The starting design is a 64-residue minibinder with three helices, and its target is alpha-ribazole phosphatase from Comamonadaceae.

Target sequence: MKLWLVRHAQTDAAPGLCYGSADVGVPTEATLAVAHAMASRLPAGLALAHSPLRRCAELAQAIGKLRPDLATRADPRLAEMDFGAWEGQPWSSIARTEFDAWTCNFAEGIPGGHGESTACFMQRIGTAFDEWRASQQDAVWVTHAGVMRAVALLHRGVRRVDDAAQWPSAPIDYGACQLIECG

Starting binder: GAAEAIRRAKRAIKRMARTGDDEDQAALFEEIRKLIESDATDEEKDEVYSELPAVIGSVLGESR

A model of the two together, with the target as the first chain:
Amino acid sequence: MKLWLVRHAQTDAAPGLCYGSADVGVPTEATLAVAHAMASRLPAGLALAHSPLRRCAELAQAIGKLRPDLATRADPRLAEMDFGAWEGQPWSSIARTEFDAWTCNFAEGIPGGHGESTACFMQRIGTAFDEWRASQQDAVWVTHAGVMRAVALLHRGVRRVDDAAQWPSAPIDYGACQLIECG
Amino acid sequence: GAAEAIRRAKRAIKRMARTGDDEDQAALFEEIRKLIESDATDEEKDEVYSELPAVIGSVLGESR
């Protein structure tokens, strides 16, 4: 069975800005371009789940207007990682000691003081992934690069990342579409 | 020494920023570990770290 993973279009956030749970916007024309590409590519009758963050919700809505056959729902488990007080600041402005505390205790470290640990992030996405596998139905998730990286790990049987060096680093372009197949 | 650890970490940061692949990420974290364990001063470590969160944070965040 197949899971299609779609990354939202390029945001209007400044380059190098830290955002995850922050509800940054996307230019409408960029969202529509990705929506048209996905509408032509996605198979019929998929269940569509999307991150509730507007950059994903707006894309899912645009896809749904082009493809009314896709049953659409928000799933908060598909939201990007919450970086706490780091949200809205340049990555380059984060103090060394705070960044080290996070990356040297990567599974349990809390970014930005009140953010989300990597373990909690992996757990909520893992629960959604397990439910999808149990459903035995093809689906599409409109989500974020971090979630797509977490799914790649889950697909390989990795449910916890203790070493930040193990986090997948391969680029995932804005508007990218990846396919995960499970037997 | 500290000077070599600093040079290696800076080079690894630049390479990871350019390539973004898993091998360069693993090498970067190894050089950062060596820098942390070296005799480098806090000021010297802070200088190297001025670019590190941008490179690693972008992989974990939405910027790439």

All structures and binding outcomes described here are computed predictions, not measurements.

The binder's third helix lies along target Trp91, Arg96, Phe99 and Trp102, while its second helix meets the stretch from target Ala164 to Ser169. Its tail reaches a polar pocket lined by target Arg7, His8, Arg55, Glu80 and His144. Each round mutates the baseline, meaning the best binder so far.

## Round 1: Leu60Tyr

Binder Leu60 rests against target Trp102, Phe106 and Trp167. Is the Leu60Tyr variant a poorer binder than the baseline?

Prediction: No, it is an equivalent binder, and the baseline stays. Tyrosine keeps these aromatic neighbours and hydrogen-bonds to the backbone of target Ala164. The site seems to have room for the ring, without rewarding it.

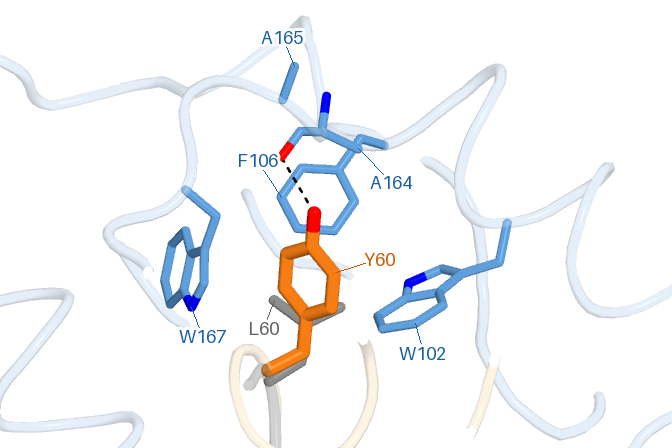
Leu60Tyr beside target Trp102, Phe106, Ala164 and Trp167, with the old side chain gray, the new one orange and target residues blue. In every panel, a dashed line is a polar contact in that particular model; a bond that most other predictions lack is treated as absent in the text.

## Round 2: Asp42Arg/Ala54Ser/Glu62Arg

Binder Asp42 forms a salt bridge with target Arg96, and binder Ala54 grazes target Trp91 and Ser92. In the tail, Glu62 pairs with target Arg7 and Arg55. Would you expect Asp42Arg/Ala54Ser/Glu62Arg to loosen the binder's hold?

Prediction: Yes, it loosens greatly, and the variant is dropped. No reliable bound arrangement emerges. Arginines replacing acids that faced target arginines probably cause repulsion, though the effects of the mutations cannot be separated.

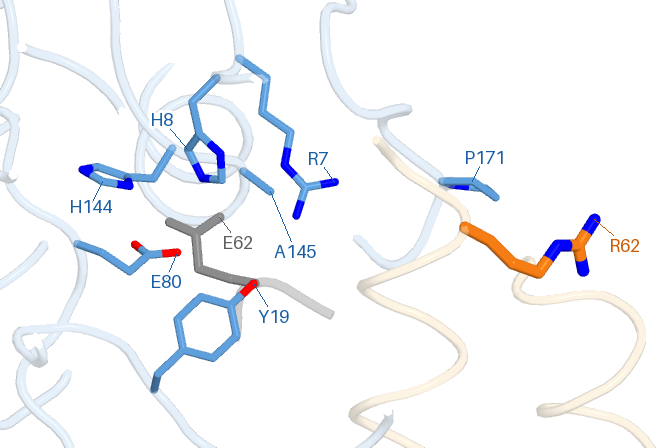
Glu62Arg, overlaid on the earlier design's pose, near target Arg7, His8, Tyr19, Glu80 and His144.

## Round 3: Asp46Trp

Asp46, on the binder's third helix, also forms a salt bridge with target Arg96. I'm deciding whether to order the Asp46Trp variant. Does it bind better or worse than the baseline?

Prediction: Far worse; binding drops sharply, so Asp46 stays. The binder can no longer be placed with confidence. Tryptophan is bulky and uncharged, so the likely cost is the lost charge pair, perhaps with some crowding.

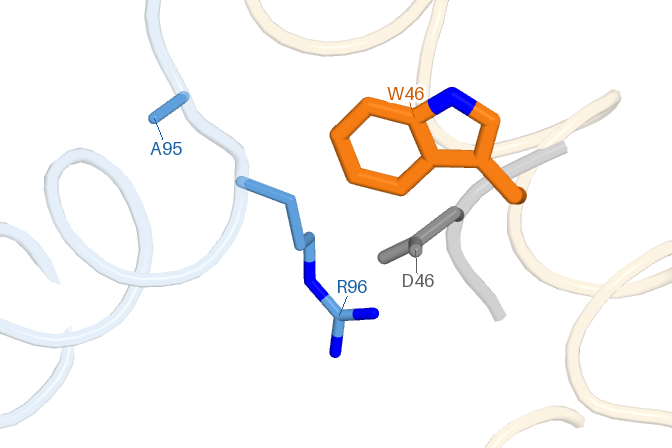
Asp46Trp next to target Ala95 and Arg96.

## Round 4: Ile13Ala/Ala54Pro/Leu60Phe

Ile13, on the binder's first helix, has no consistent target contact. Binder Ala54 sits at the interface edge, and Leu60 lies among the target's aromatic rings. Could you assess whether Ile13Ala/Ala54Pro/Leu60Phe makes a better or a worse binder?

Prediction: A worse binder, which is set aside. Its position on the target is uncertain. Proline may distort the third helix, and alanine may weaken the binder's own packing. Since tyrosine is tolerated at position 60, phenylalanine seems a less likely cause.

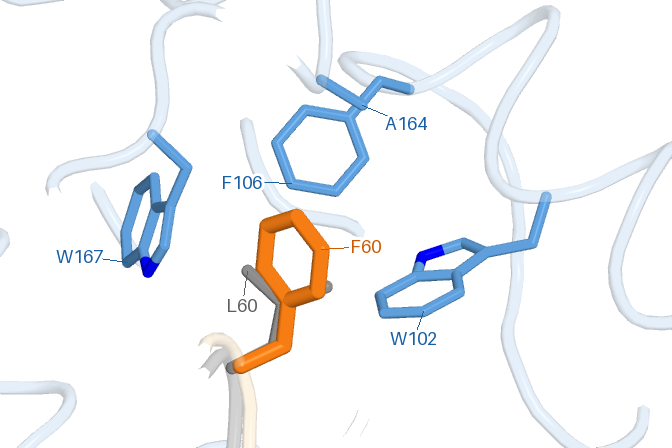
Leu60Phe with target Trp102, Phe106, Ala164 and Trp167.

## Round 5: Lys45Tyr/Tyr49Arg/Ile56Val

Binder Lys45 and Tyr49 lean on target Arg96, and the tyrosine hydrogen-bonds to target Asp100. Binder Ile56 touches target Phe99. Is Lys45Tyr/Tyr49Arg/Ile56Val a poorer binder than the baseline?

Prediction: Yes, a poorer binder, and it is not kept. There is no dependable complex to inspect. Arginine could put positive charge beside target Arg96, and the shorter valine could cover less of target Phe99, but neither effect is tested alone.

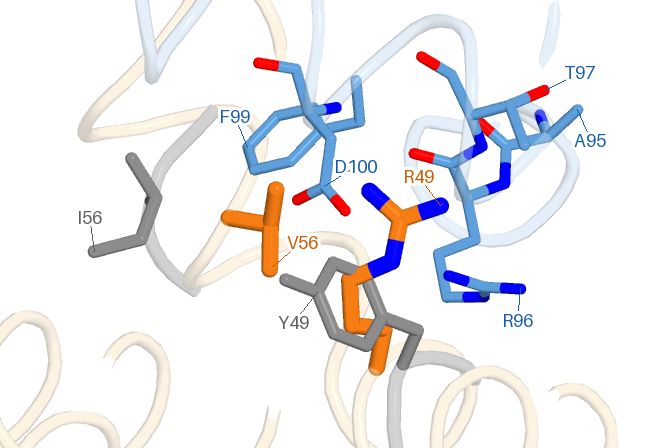
Tyr49Arg and Ile56Val, overlaid on the earlier design's pose, with target Arg96, Phe99 and Asp100.

## Round 6: Glu62Asp

Besides its salt bridges, binder Glu62 hydrogen-bonds to target His8 and His144 and lies close to the like charge of target Glu80. Would you expect Glu62Asp to loosen the hold?

Prediction: No, the hold is about the same, and the baseline keeps Glu62. Aspartate preserves those contacts and adds a hydrogen bond to the backbone of target Ala145. The shorter acid probably meets much the same balance of attraction and repulsion.

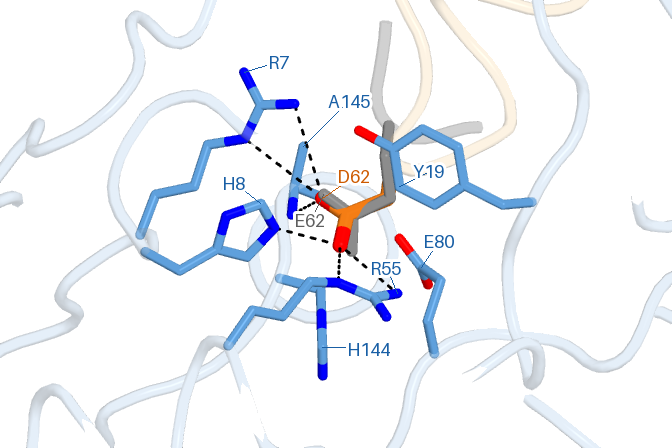
Glu62Asp among target Arg7, His8, Arg55, Glu80, His144 and Ala145.

## Round 7: Pro53Gln

Pro53, within the binder's third helix, sits against target Trp91 and Phe99. I'm considering ordering Pro53Gln. Does it bind better or worse?

Prediction: Far better; binding improves greatly, and this becomes the baseline. Glutamine still touches target Phe99 and hydrogen-bonds to the backbone of target Trp91 and Ile94. Binder Ser50 gains a bond to the backbone of target Ser92, while binder Tyr49 gains contact with target Phe99 and binder Leu52 loses it. The amide probably helps by satisfying exposed backbone groups, and removing proline may also steady the helix.

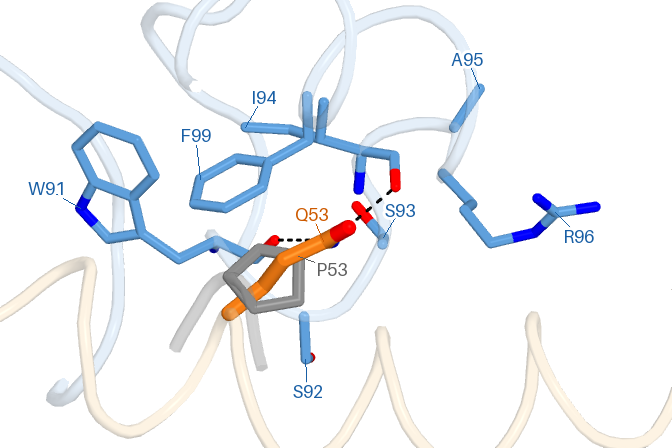
Pro53Gln beside target Trp91, Ser92, Ile94 and Phe99.

## Round 8: Tyr49Glu/Gln53Ile/Gly61Val

Binder Tyr49 now contacts target Arg96, Phe99 and Asp100. Binder Gln53 bonds to the target backbone, and binder Gly61 brushes target Phe83 and Trp91. Could you assess whether Tyr49Glu/Gln53Ile/Gly61Val gives a better or a worse binder?

Prediction: A much worse binder, so the baseline stands. The variant settles into no convincing pose. Isoleucine cannot make glutamine's side-chain hydrogen bonds, glutamate may repel target Asp100, and valine may restrict the end of the helix. Any of these could contribute.

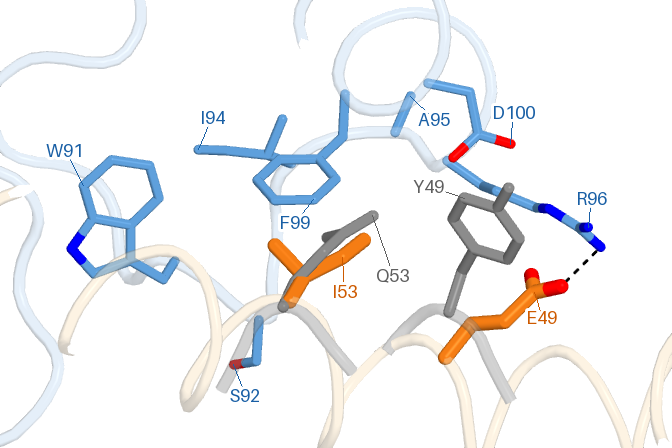
Gln53Ile and Tyr49Glu with target Trp91, Ile94, Arg96, Phe99 and Asp100.

## Round 9: Ile36Arg

Ile36, on the binder's second helix, only just reaches target Asp100. Is the Ile36Arg variant a poorer binder than the baseline?

Prediction: No, it is a better binder, and Arg36 is carried forward. It forms a salt bridge with target Asp100, and binder Leu52 regains contact with target Phe99. A long, positive side chain suits this acidic neighbour, and the gain apparently outweighs binder Lys45 now sitting close to the like charge of target Arg96.

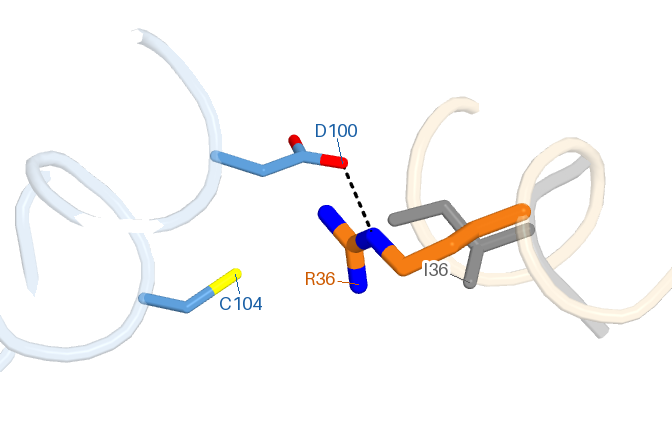
Ile36Arg near target Asp100 and Cys104.

## Round 10: Leu52Ile

Binder Leu52 lies against target Phe99. Would you expect Leu52Ile to loosen the hold?

Prediction: No, the hold is essentially unchanged, and so is the baseline. Isoleucine only skims the ring, and the hydrogen bonds from binder Ser50 to target Ser92 and from binder Val59 to target Trp167 disappear. The contacts do not explain why these losses cost so little.

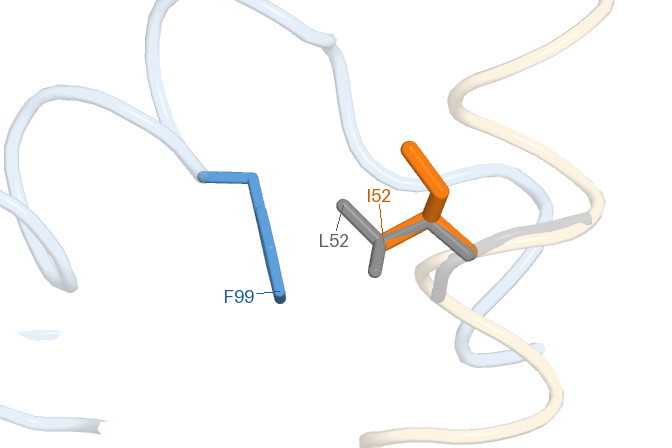
Leu52Ile beside target Phe99.

## Round 11: Ala26Ile/Leu52Phe/Glu62Asn

Binder Ala26 grazes target Ala165, and binder Leu52 touches target Phe99. Binder Glu62 engages target His8, His144 and Arg55, still close to target Glu80. Before I order Ala26Ile/Leu52Phe/Glu62Asn, does it bind better or worse?

Prediction: Better; binding improves, and all three mutations join the baseline. In the binder, Ile26 remains peripheral, Phe52 meets target Phe99, and the Gly57 backbone gains a bond to target Trp91. Binder Asn62 changes partners, lying against target Ala145 and Gly146 and hydrogen-bonding to target Arg149, Trp167 and, through its own backbone, Arg7. Relief of repulsion from target Glu80 and ring-to-ring packing are both plausible, but no single mutation can take the credit.

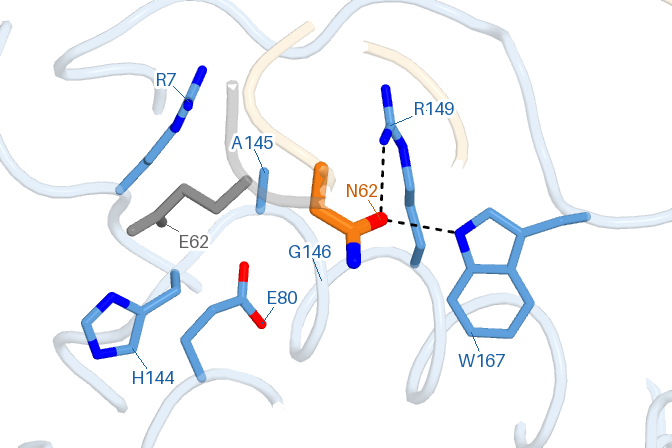
Glu62Asn among target Arg7, Glu80, Ala145, Gly146, Arg149 and Trp167.

## Round 12: Phe29Trp/Gln53Phe/Val59Gln

Binder Phe29 covers target Ala164 and Ala165, and binder Gln53 bonds to the backbone of target Trp91 and Ile94. Binder Val59 contacts target Arg149 and Ser169. Could I trouble you to assess whether Phe29Trp/Gln53Phe/Val59Gln makes a better or a worse binder?

Prediction: A far worse binder, which is discarded. Binder Trp29 extends to target Phe99 and Thr103, and binder Gln59 keeps valine's contacts. Binder Phe53 rests on target Trp91, Ser92 and Phe99 without glutamine's hydrogen bonds, while binder Gly57 loses its bond and Asn62 its packing. The missing bonds at position 53 are a plausible cause, though that mutation is not isolated.

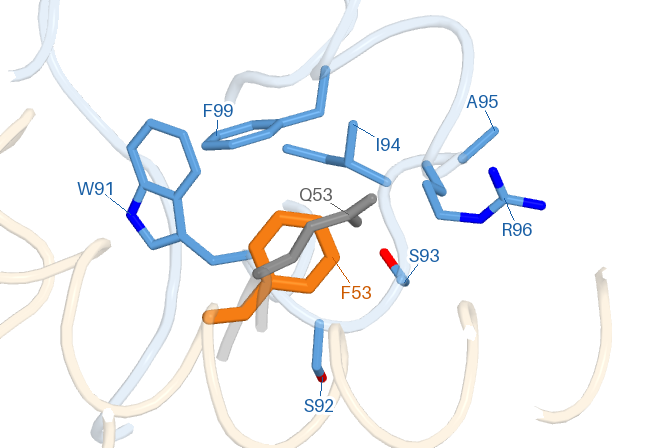
Gln53Phe with target Trp91, Ser92, Ile94 and Phe99.

## Round 13: Asp22Gln

Asp22, at the start of the binder's second helix, hydrogen-bonds to target Ser169. Is Asp22Gln a poorer binder than the baseline?

Prediction: No, an equivalent binder, so Asp22 remains. Glutamine reaches the backbone of target Ala165, Trp167 and Ser169. These extra hydrogen bonds may do little more than replace bonds to water.

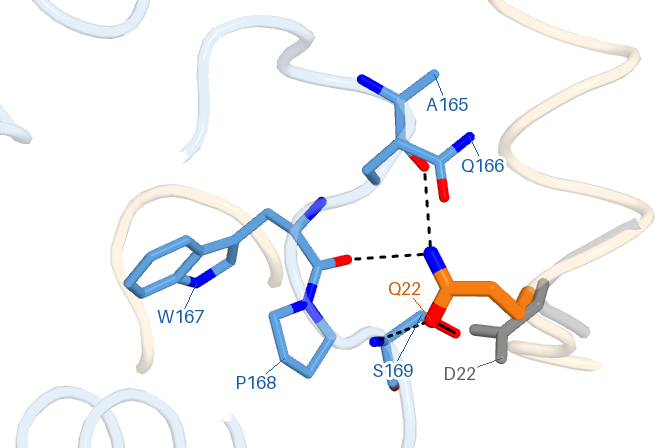
Asp22Gln beside target Ala165, Trp167 and Ser169.

## Round 14: Asp22Leu/Ile26Arg/Ala54Leu

Binder Asp22 bonds to target Ser169. Binder Ile26 lightly touches target Ala165 and Gln166, and binder Ala54 brushes target Ser92. Would you expect Asp22Leu/Ile26Arg/Ala54Leu to loosen the hold?

Prediction: No, the hold is much the same, and the baseline is retained. Binder Leu22 rests on target Gln166 and bonds to target Ser169 through its own backbone. Binder Arg26 lies against target Ala165, while binder Leu54 stays marginal. These positions appear tolerant, although opposing effects could be cancelling.

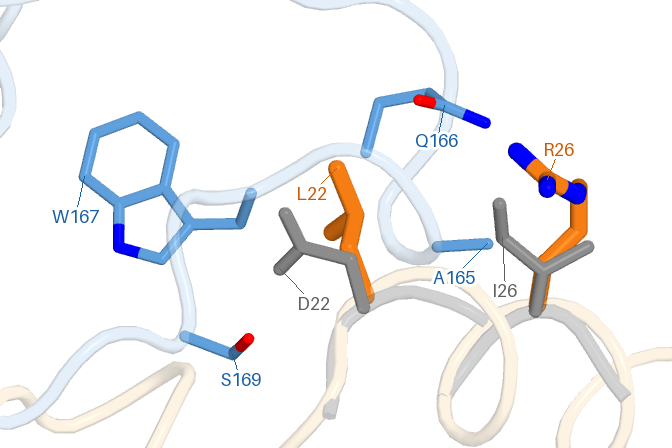
Asp22Leu and Ile26Arg near target Ala165, Gln166, Trp167 and Ser169.

## Round 15: Phe29Trp

Binder Phe29 sits over target Ala164 and Ala165. I'm deciding whether to order Phe29Trp on its own. Does it bind better or worse?

Prediction: Neither, it is about the same, and Phe29 stays. Tryptophan keeps both alanine contacts and adds target Thr103, so either ring seems to fit. This suggests that the loss in round 12 involves Gln53Phe, Val59Gln or the combination of mutations.

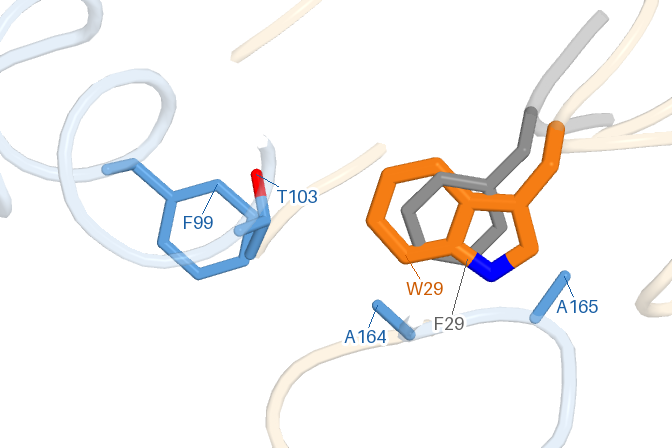
Phe29Trp with target Phe99, Thr103, Ala164 and Ala165.

## The best design and what the target favors

The best design carries Ala26Ile/Ile36Arg/Leu52Phe/Pro53Gln/Glu62Asn. It is predicted to bind far better than the start, and its interface is modelled with confidence.

Final binder: GAAEAIRRAKRAIKRMARTGDDEDQIALFEEIRKLRESDATDEEKDEVYSEFQAVIGSVLGNSR

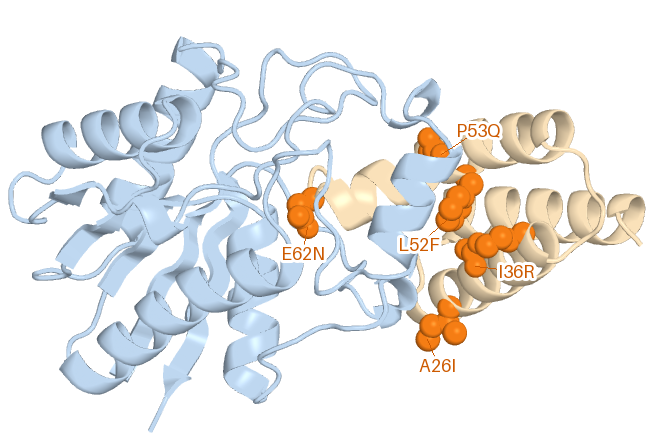
The final complex, with the target pale blue, the binder pale orange and side chains that differ from the start as orange spheres.

The predictions most clearly favor glutamine at binder position 53, where it hydrogen-bonds to the backbone of target Trp91 and Ile94. They also favor complementary charges: binder Arg36 facing target Asp100, and binder Asp46, probably with Asp42, facing target Arg96.

Around target Phe99, the favored design has hydrophobic side chains at binder positions 52 and 56, with binder Tyr49 spanning target Arg96 and Asp100. Leucine or tyrosine at binder position 60 suits target Trp102, Phe106 and Trp167, and phenylalanine or tryptophan serves at position 29. Neutral asparagine at position 62 is favored in company with binder Ile26 and Phe52, while positions 22, 26 and 54 appear to allow variety.

The predictions argue against proline at binder position 53 and tryptophan at 46. Less certainly, because the mutations come in groups, they disfavor hydrophobic replacements for binder Gln53, proline at 54, charged residues at 49, and arginine at 42 or 62, where it would face the target's own arginines.